# Tuning a minibinder against A-type ATP synthase subunit D

The target is subunit D of the A-type ATP synthase from Saccharolobus islandicus, or possibly one domain of it. The site is a mostly helical surface bordered by a short strand and loop, mixing hydrophobic and charged side chains.

Target sequence: MSQKVLPTKINLIQFRRQLRLITVIKRLLENKREVLLLYLRTYASEYEKIYNEVNEEMKKVYESYLQAVASEGISNIEEIALSQKPSLEVSSSIKVIFGVKVPTIKLDKSTIPPKPFSDVETSPYLSESYEEMTEALNKIIELVELESTIRSLVSELRKTQRLINSIDNYILPFYRGSIKFIKQILEDRQREEFSRLKIIRRILQRRRESGSG

Starting minibinder, 75 residues: MSEFSKEEKKKMKKVYKKLKKYAKKLIKEGKSPLEILKKLRKKAEEEAKKEGLSEAAAEITLMLAHKAVAKELDQ

Predicted starting complex, target first:
């Protein structure tokens, strides 16, 4: 906090330049904060919408599944599930915008397994449940995308606010205080020089008045 | 902003005006706020590349365009 500052005209000019630069940087951070808040509001609203849609789809999935269990017995359904190999593949890429990681997550639709049972051999409720889950899966992927982006937005917003606070509470006061200190010292030196010149002038006038010759 | 050349600042202003016009078009078409943000970013990348803006200049230009969109969406 306490720092040694040399009271020179060169340092005054340098500190004024730094103060202007810091002010520009703060303005950019404040603009970034406003954009991050816009992104956060927008993504949060979309998350809530997709979350509600997923919940409604999953209700349909569970209702159809429970009817399938009532019709087929849980043992038969578990046997079908156990015969299946995990096949779903998800790819992701990340873009960085204003320091925020914004993932794009894509389900490879070719890895969605075909229905592992025949409509002739099984209950239509299981087929219905399978189809409803397939539709829900895309929205679930979207929800993961949105959640990841929201987490990154909150993190970057906190970081941005901490930087603004650091500038306001420590960096700006330091430069403003240093500039004031240097100005005062330089002004005091100027007053001393003026006083010294007044004394010299009086001495020269006395010599002229008494020594005129 | 004082670190950018006069010619780069002119290019930034040109891109900013195009982005603002494009954003107003998307708002008039009734696009969702998220769709507007995504499309505006893509447009900004295209225009910045076309004008030869530095990465820093392009990012600042987009940030200002997004800020202008925020004000219009709140209106």

At the start, the binder's second helix sets Leu34 and Leu37 against the target stretch from Leu38 to Glu46. Its third helix meets target Asn31, Val35, Tyr39, Phe98 and their neighbors.

Every structure and binding outcome here comes from computation, not measurement. Each candidate is made from and compared with the template, the best design so far, and all changes are to the binder.

## Candidate 1

What does changing Arg41 to Lys do? Predicted affinity falls. Binder Arg41 rests against target Ile97 and the similarly charged Lys95. Lysine keeps that charge, but the binder cannot be placed reliably, so contacts do not explain the loss.

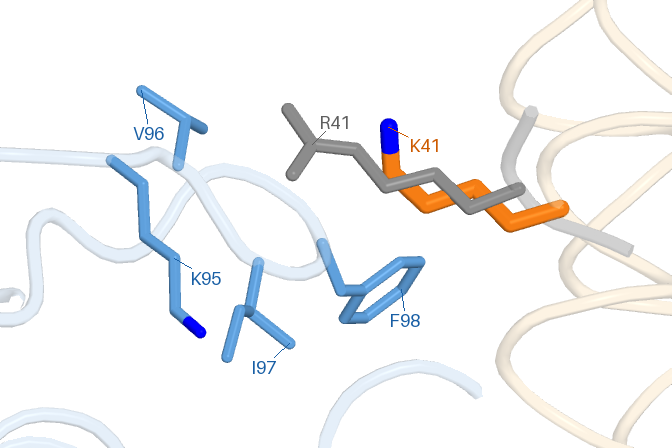
Arg41 to Lys is shown with the old side chain gray, the new one orange, and target Lys95, Val96, Ile97 and Phe98 blue. In every panel, a dashed line is a polar contact in that particular model; the text goes by what most predictions agree on, which may be fewer bonds.

## Candidate 2

How do Leu34 to Ile, Arg41 to Gly, His66 to Met and Asp74 to Asn fare? The calculation strongly disfavors them, and the binding geometry becomes uncertain. Methionine cannot reproduce the hydrogen bond from binder His66 to target Tyr39, and glycine may loosen the second helix, but neither effect is isolated.

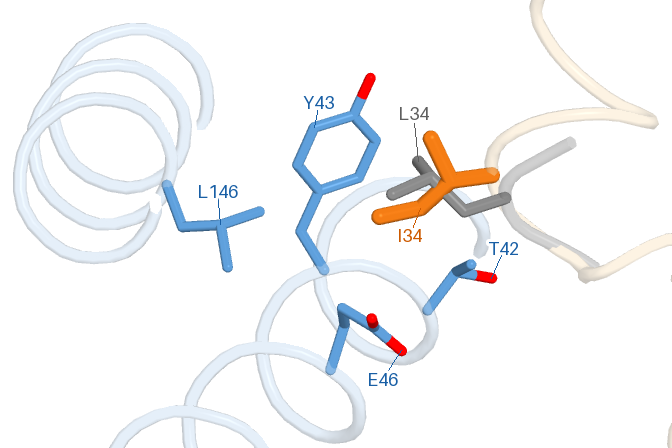
Leu34 to Ile appears with target Thr42, Tyr43, Glu46 and Leu146.

## Candidate 3

What about Pro33 to Val alone? Predicted affinity falls sharply. The proline only grazes target Thr42, and the valine version has no dependable placement. So faint a contact does not explain so large a loss.

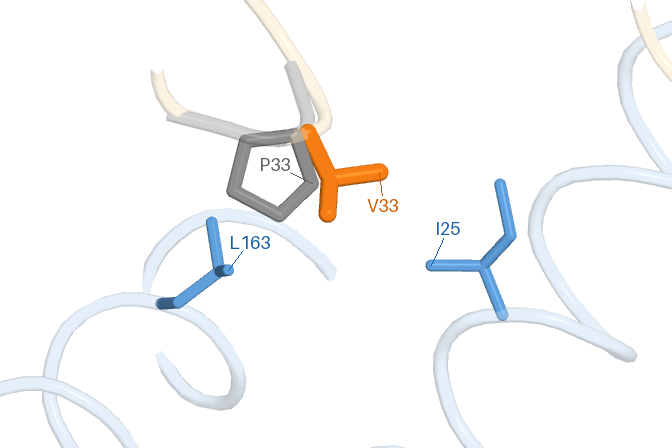
Pro33 to Val is drawn with target Ile25 and Leu163, the old binder overlaid on the new pose.

## Candidate 4

What follows from Leu37 to Ile, Arg41 to Tyr, Met63 to Asn and Leu73 to Phe? The set is computed to be very unfavorable, and no trustworthy complex emerges. Binder Met63 normally lies against target Asn31, Lys32 and Phe98. A short, polar asparagine may fill that space poorly, though any of the changes could be responsible.

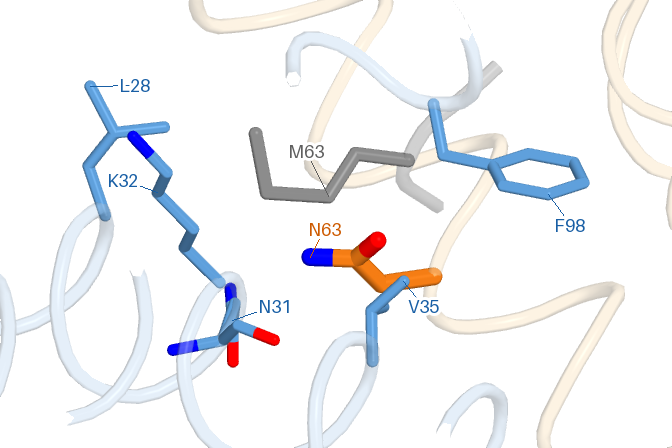
Met63 to Asn is shown with target Leu28, Asn31, Lys32, Val35 and Phe98.

## Candidate 5

How does the template take Leu34 to Trp, Glu59 to Leu, Lys67 to Thr and Asp74 to Trp? Predicted affinity drops steeply, leaving the new contacts unresolved. Binder Lys67 hydrogen-bonds to target Asn31 and forms a salt bridge with target Glu34. Threonine lacks its reach and charge, which may be part of the cost.

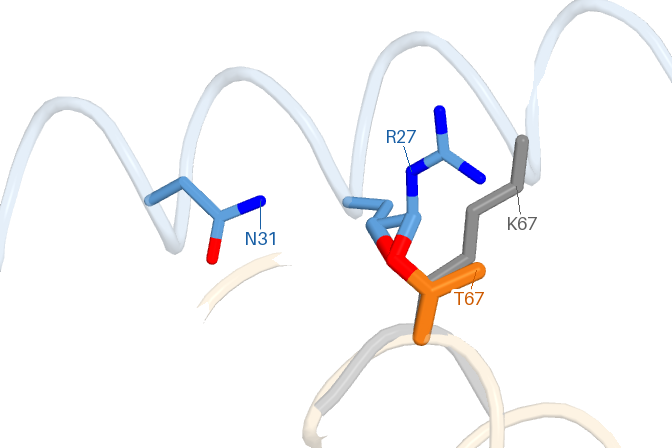
Lys67 to Thr appears with target Arg27 and Asn31, the old binder overlaid on the new pose.

## Candidate 6

What comes of Leu37 to Ile, Arg41 to Asn, Leu64 to Phe and His66 to Ala? Predicted affinity is about unchanged, so the starting design remains the template.

Binder Asn41 trades the arginine's contacts with target Lys95 and Ile97 for a hydrogen bond to Tyr39, while binder Phe64 and Met1 reach target Leu28. However, binder Ile37 loses target Leu38, and the small Ala66 keeps target Val35 but gives up Tyr39 and Phe98. Gains and losses plausibly cancel.

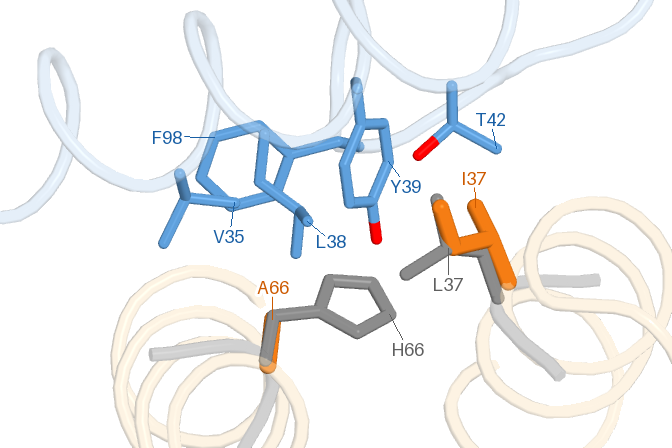
His66 to Ala and Leu37 to Ile are shown with target Val35, Leu38, Tyr39, Thr42 and Phe98.

## Candidate 7

What does Leu34 to Tyr do by itself? Predicted affinity rises slightly, and this becomes the template. The tyrosine keeps target Tyr43 and Glu46 and exchanges Thr42 for Leu146, suggesting that a longer, aromatic side chain spans this patch better. Binder Met1 also gains contact with target Leu28.

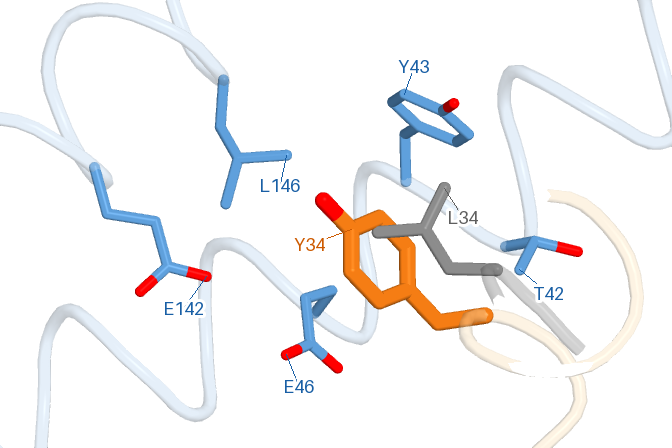
Leu34 to Tyr is drawn with target Thr42, Tyr43, Glu46, Glu142 and Leu146.

## Candidate 8

Where do Met1 to Phe, Arg41 to Val, Ile60 to Trp and Lys67 to Glu lead? They are heavily disfavored by the calculation, which finds no reliable arrangement. Reversing the charge of binder Lys67 could turn its salt bridge with target Glu34 into repulsion. Larger rings near target Leu28 might also crowd the interface.

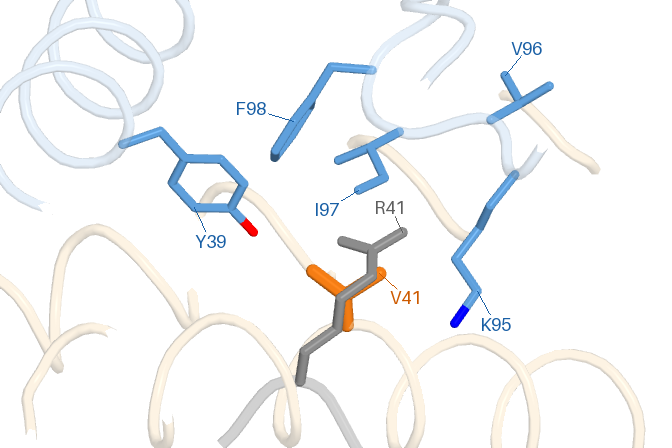
Arg41 to Val appears with target Tyr39, Lys95, Val96, Ile97 and Phe98.

## Candidate 9

What happens with Ser2 to Glu, Tyr34 to Trp, Lys67 to Tyr and Asp74 to Tyr? Predicted affinity falls a long way, and the binder's position is unclear. The new tyrosines remove the charges behind the salt bridges from binder Lys67 to target Glu34 and from binder Asp74 to target Arg41, a possible contribution.

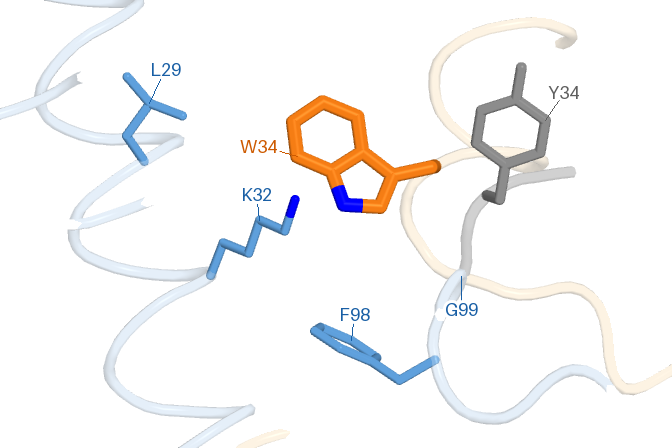
Tyr34 to Trp is shown with target Leu29, Lys32, Phe98 and Gly99, the old binder overlaid on the new pose.

## Candidate 10

And Pro33 to His, Tyr34 to Lys, Arg41 to Thr and Asp74 to Glu? This combination is computed to be highly unfavorable, with no settled binding geometry. Lysine may substitute poorly for the ring lying against target Tyr43, Glu46 and Leu146, but its share of the loss is unknown.

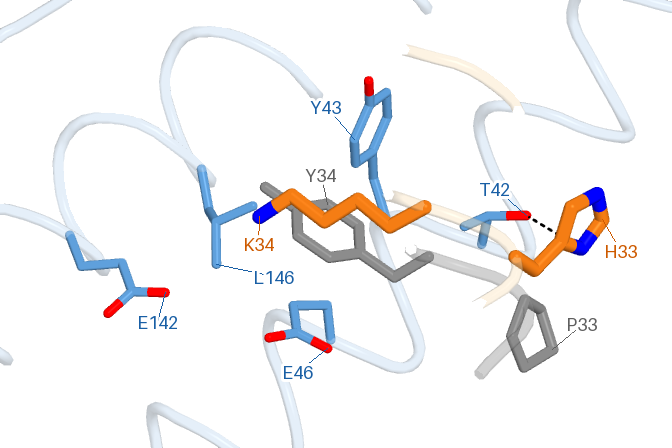
Tyr34 to Lys and Pro33 to His appear with target Thr42, Tyr43, Glu46 and Leu146.

## Candidate 11

Does Met63 to Gln matter? Predicted affinity probably falls, and the template stays. Glutamine keeps target Lys32 and gains Val35 but loses Asn31 and Phe98. Binder Glu59 also leaves target Phe98, binder Met1 leaves target Leu28, and binder Lys67 loses its salt bridge. A polar amide may suit this spot beside an aromatic ring less well than methionine.

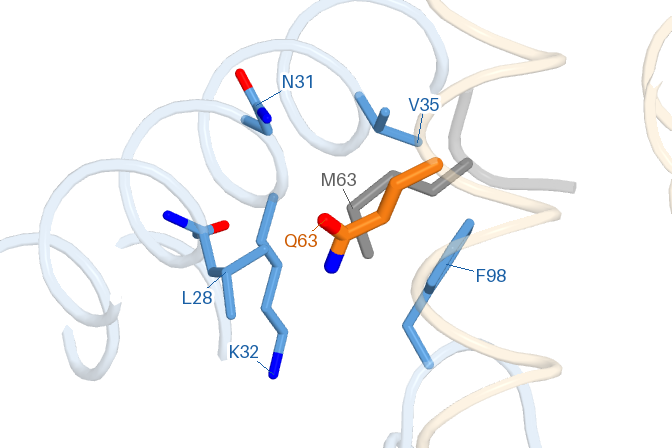
Met63 to Gln is drawn with target Leu28, Asn31, Lys32, Val35 and Phe98.

## Candidate 12

How do Ser2 to Leu, Leu37 to Ile, Arg41 to Asn and Ala70 to Lys fare? Predicted affinity rises greatly, and all four carry forward.

Binder Leu2 reaches target Leu28, displacing Met1 from that contact, whereas serine had no lasting partner. Binder Ile37 keeps target Tyr39 and Thr42 and swaps Leu38 for Tyr43. Binder Asn41 retains target Ile97 and adds a hydrogen bond to Tyr39, while binder Lys70 touches target Leu38 as alanine did.

Hydrophobic contact and the new hydrogen bond may both help. Yet Ile37 and Asn41 also appear in candidate 6 without a net gain, so the credit belongs to the set.

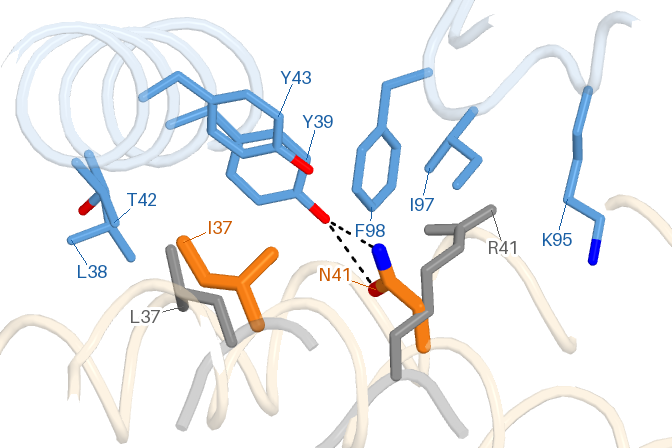
Leu37 to Ile and Arg41 to Asn are shown with target Leu38, Tyr39, Thr42, Tyr43, Lys95, Ile97 and Phe98.

## Candidate 13

What about Pro33 to Ser? The calculation slightly favors it, and it joins the template. Serine sits against target Thr42, which proline only brushes. That closer fit may help, but removing proline is not automatically useful, as valine shows on the starting design.

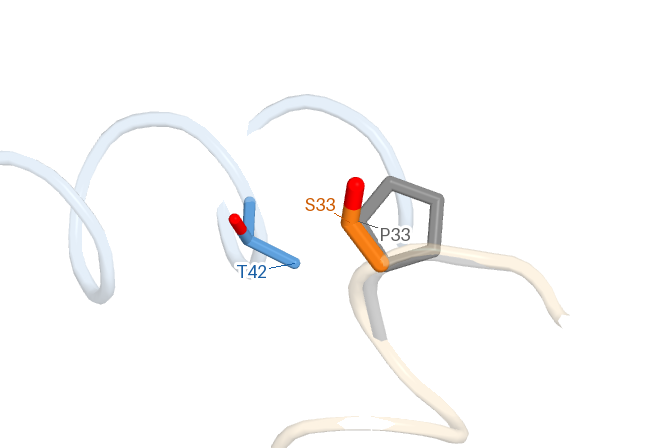
Pro33 to Ser appears beside target Thr42.

## Candidate 14

What results from Leu2 to Asn, Ser33 to Tyr, Leu62 to Tyr and Lys67 to Asp? The set is computed to be unfavorable, and the binder shifts on the target.

Binder Asp67 forms a salt bridge with target Arg27 and still hydrogen-bonds to Asn31, and binder Tyr62 stays on target Phe98. However, binder Tyr33 meets target Leu38 instead of Thr42, and binder Tyr34 abandons target Tyr43, Glu46 and Leu146 for Leu38, Tyr39 and Thr42. That displacement may outweigh the new charge pair.

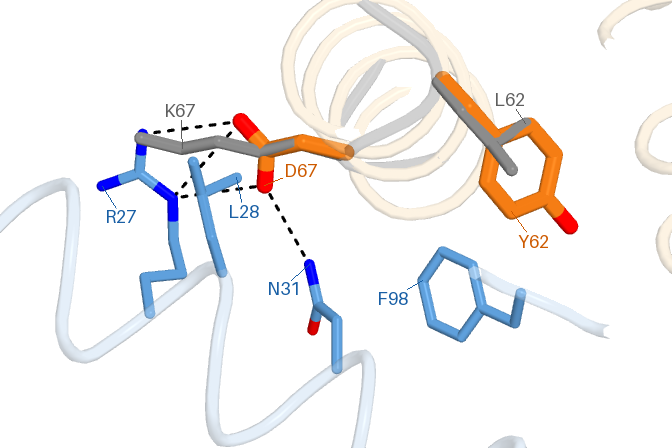
Lys67 to Asp and Leu62 to Tyr are drawn with target Arg27, Leu28, Asn31 and Phe98, the old binder overlaid on the new pose.

## Candidate 15

What do Tyr34 to Phe, Asn41 to Gln and His66 to Leu do together? They bring a small rise in predicted affinity and are carried forward.

Binder Phe34 keeps the tyrosine's partners. The longer Gln41 preserves the hydrogen bond to target Tyr39 and also leans against that residue. Binder Leu66 gives up histidine's hydrogen bond but still covers target Val35, Tyr39 and Phe98, a largely nonpolar patch that plausibly suits leucine. Binder Ile37, Met63 and Lys70 gain contact with target Leu38, Val35 and Glu34, respectively.

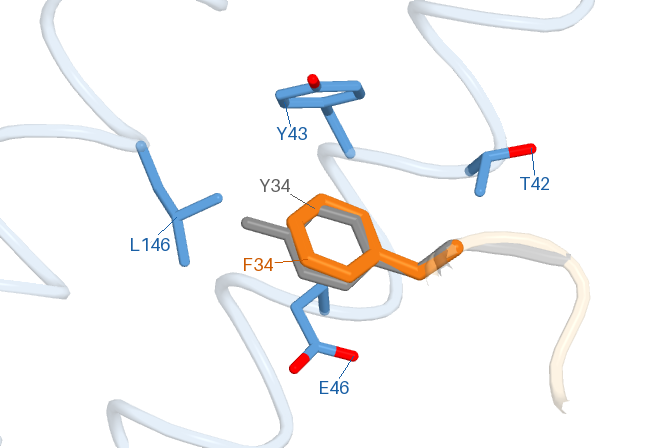
Tyr34 to Phe is shown with target Thr42, Tyr43, Glu46 and Leu146.

## Candidate 16

What if only Phe34 to Tyr is applied? Predicted affinity holds roughly level, and the template keeps Phe34. The ring retains target Tyr43, Glu46 and Leu146 but loses Thr42, and binder Leu2 leaves target Leu21. The hydroxyl appears to matter little, suggesting that the previous gain owes more to the changes at 41 and 66.

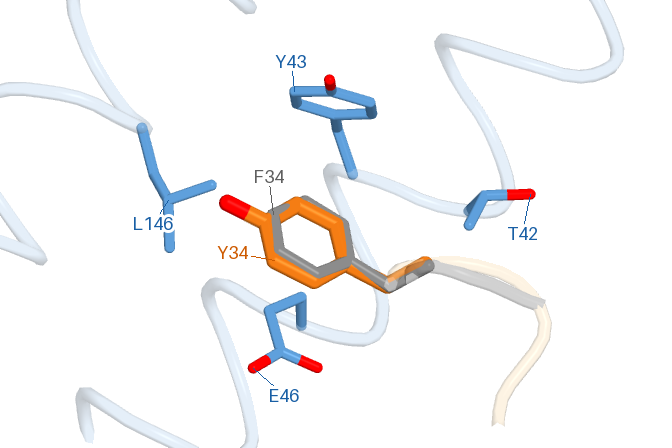
Phe34 to Tyr appears with target Thr42, Tyr43, Glu46 and Leu146.

## Candidate 17

How does the template take Ser33 to Val, Phe34 to Tyr, Gln41 to Asn and Leu66 to Ala? The calculation disfavors this candidate.

Binder Val33 and Tyr34 both touch target Thr42, but binder Asn41 turns from target Tyr39 to hydrogen-bond with the backbone of Val96 and Phe98. Binder Ala66 reaches only target Val35. Binder Glu59 leaves target Phe98 to pair with Lys32, and binder Glu45 loses its salt bridge to target Lys95. Thinner coverage of target Tyr39 and Phe98 is a plausible cause.

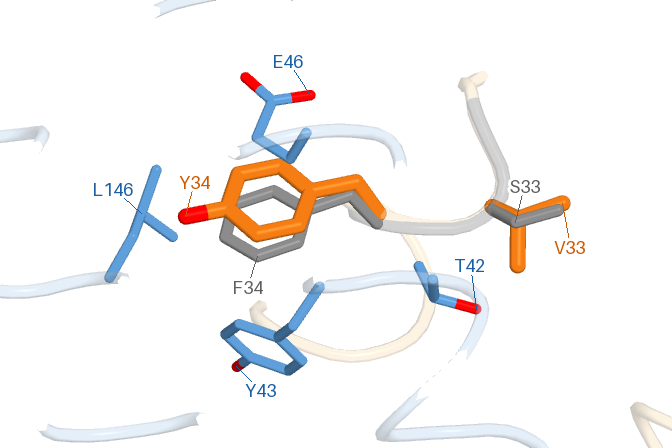
Phe34 to Tyr and Ser33 to Val are drawn with target Thr42, Tyr43, Glu46 and Leu146.

## Candidate 18

What does Met63 to Leu do? It is computed to be about neutral, so methionine stays. Leucine keeps target Asn31, Lys32, Val35 and Phe98 and adds Leu28. Elsewhere contacts are traded: binder Lys70 gains a salt bridge with target Glu34, for example, while binder Gln41 loses target Ile97. Either hydrophobic side chain seems to serve.

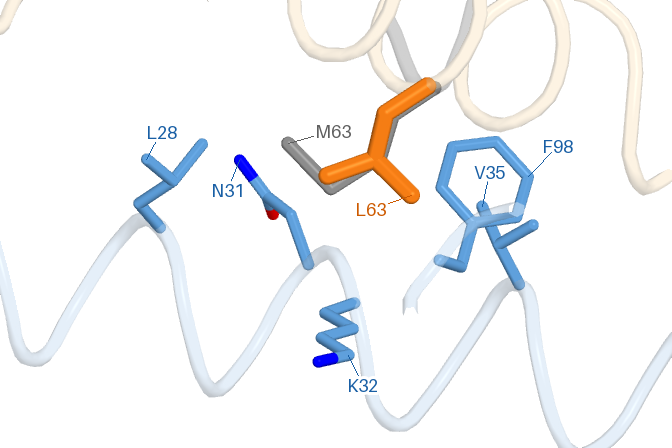
Met63 to Leu is shown with target Leu28, Asn31, Lys32, Val35 and Phe98.

## What this target wants from a binder

The best design is candidate 15, with predicted affinity far above the start. It carries Ser2 to Leu, Pro33 to Ser, Leu34 to Phe, Leu37 to Ile, Arg41 to Gln, His66 to Leu and Ala70 to Lys, and its interface is modelled with confidence.

Final sequence: MLEFSKEEKKKMKKVYKKLKKYAKKLIKEGKSSFEIIKKLQKKAEEEAKKEGLSEAAAEITLMLALKAVKKELDQ

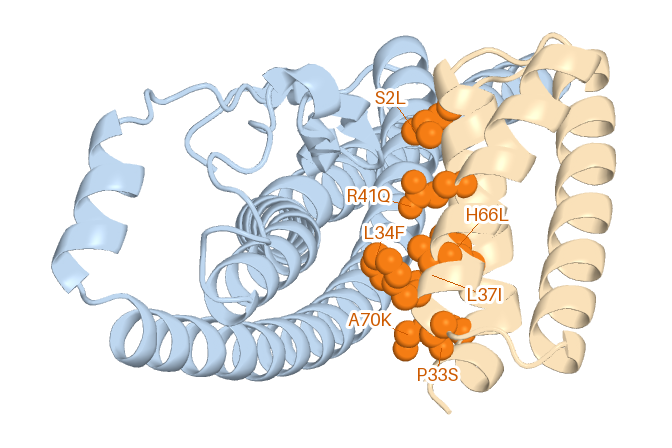
The whole final complex is shown with the target pale blue, the binder pale orange and side chains that differ from the start as orange spheres.

On the binder's second helix, the predictions favor Phe or Tyr at 34, against target Tyr43, Glu46 and Leu146, and slightly prefer serine to proline at 33. As parts of combined changes, they favor isoleucine at 37 and a neutral amide at 41 that hydrogen-bonds to target Tyr39, along with leucine at 2 near target Leu21 and Ile25.

On the third helix, they favor hydrophobic cover for target Val35, Tyr39 and Phe98, supplied by leucine at 62 and 66 and Met or Leu at 63. Polar contacts surround this core in the best model: binder Glu45 pairs with target Lys95, binder Asp74 pairs with target Arg41, and binder Lys67 hydrogen-bonds to target Asn31.

The single changes computed to be unfavorable are lysine at 41, valine at 33 and probably glutamine at 63. Tryptophan or lysine at 34 and replacements of binder Lys67 occur only in disfavored combinations, so they warrant caution without being individually to blame. Alanine at 66 gives up contact with target Tyr39 and Phe98 and appears in no candidate that the predictions favor.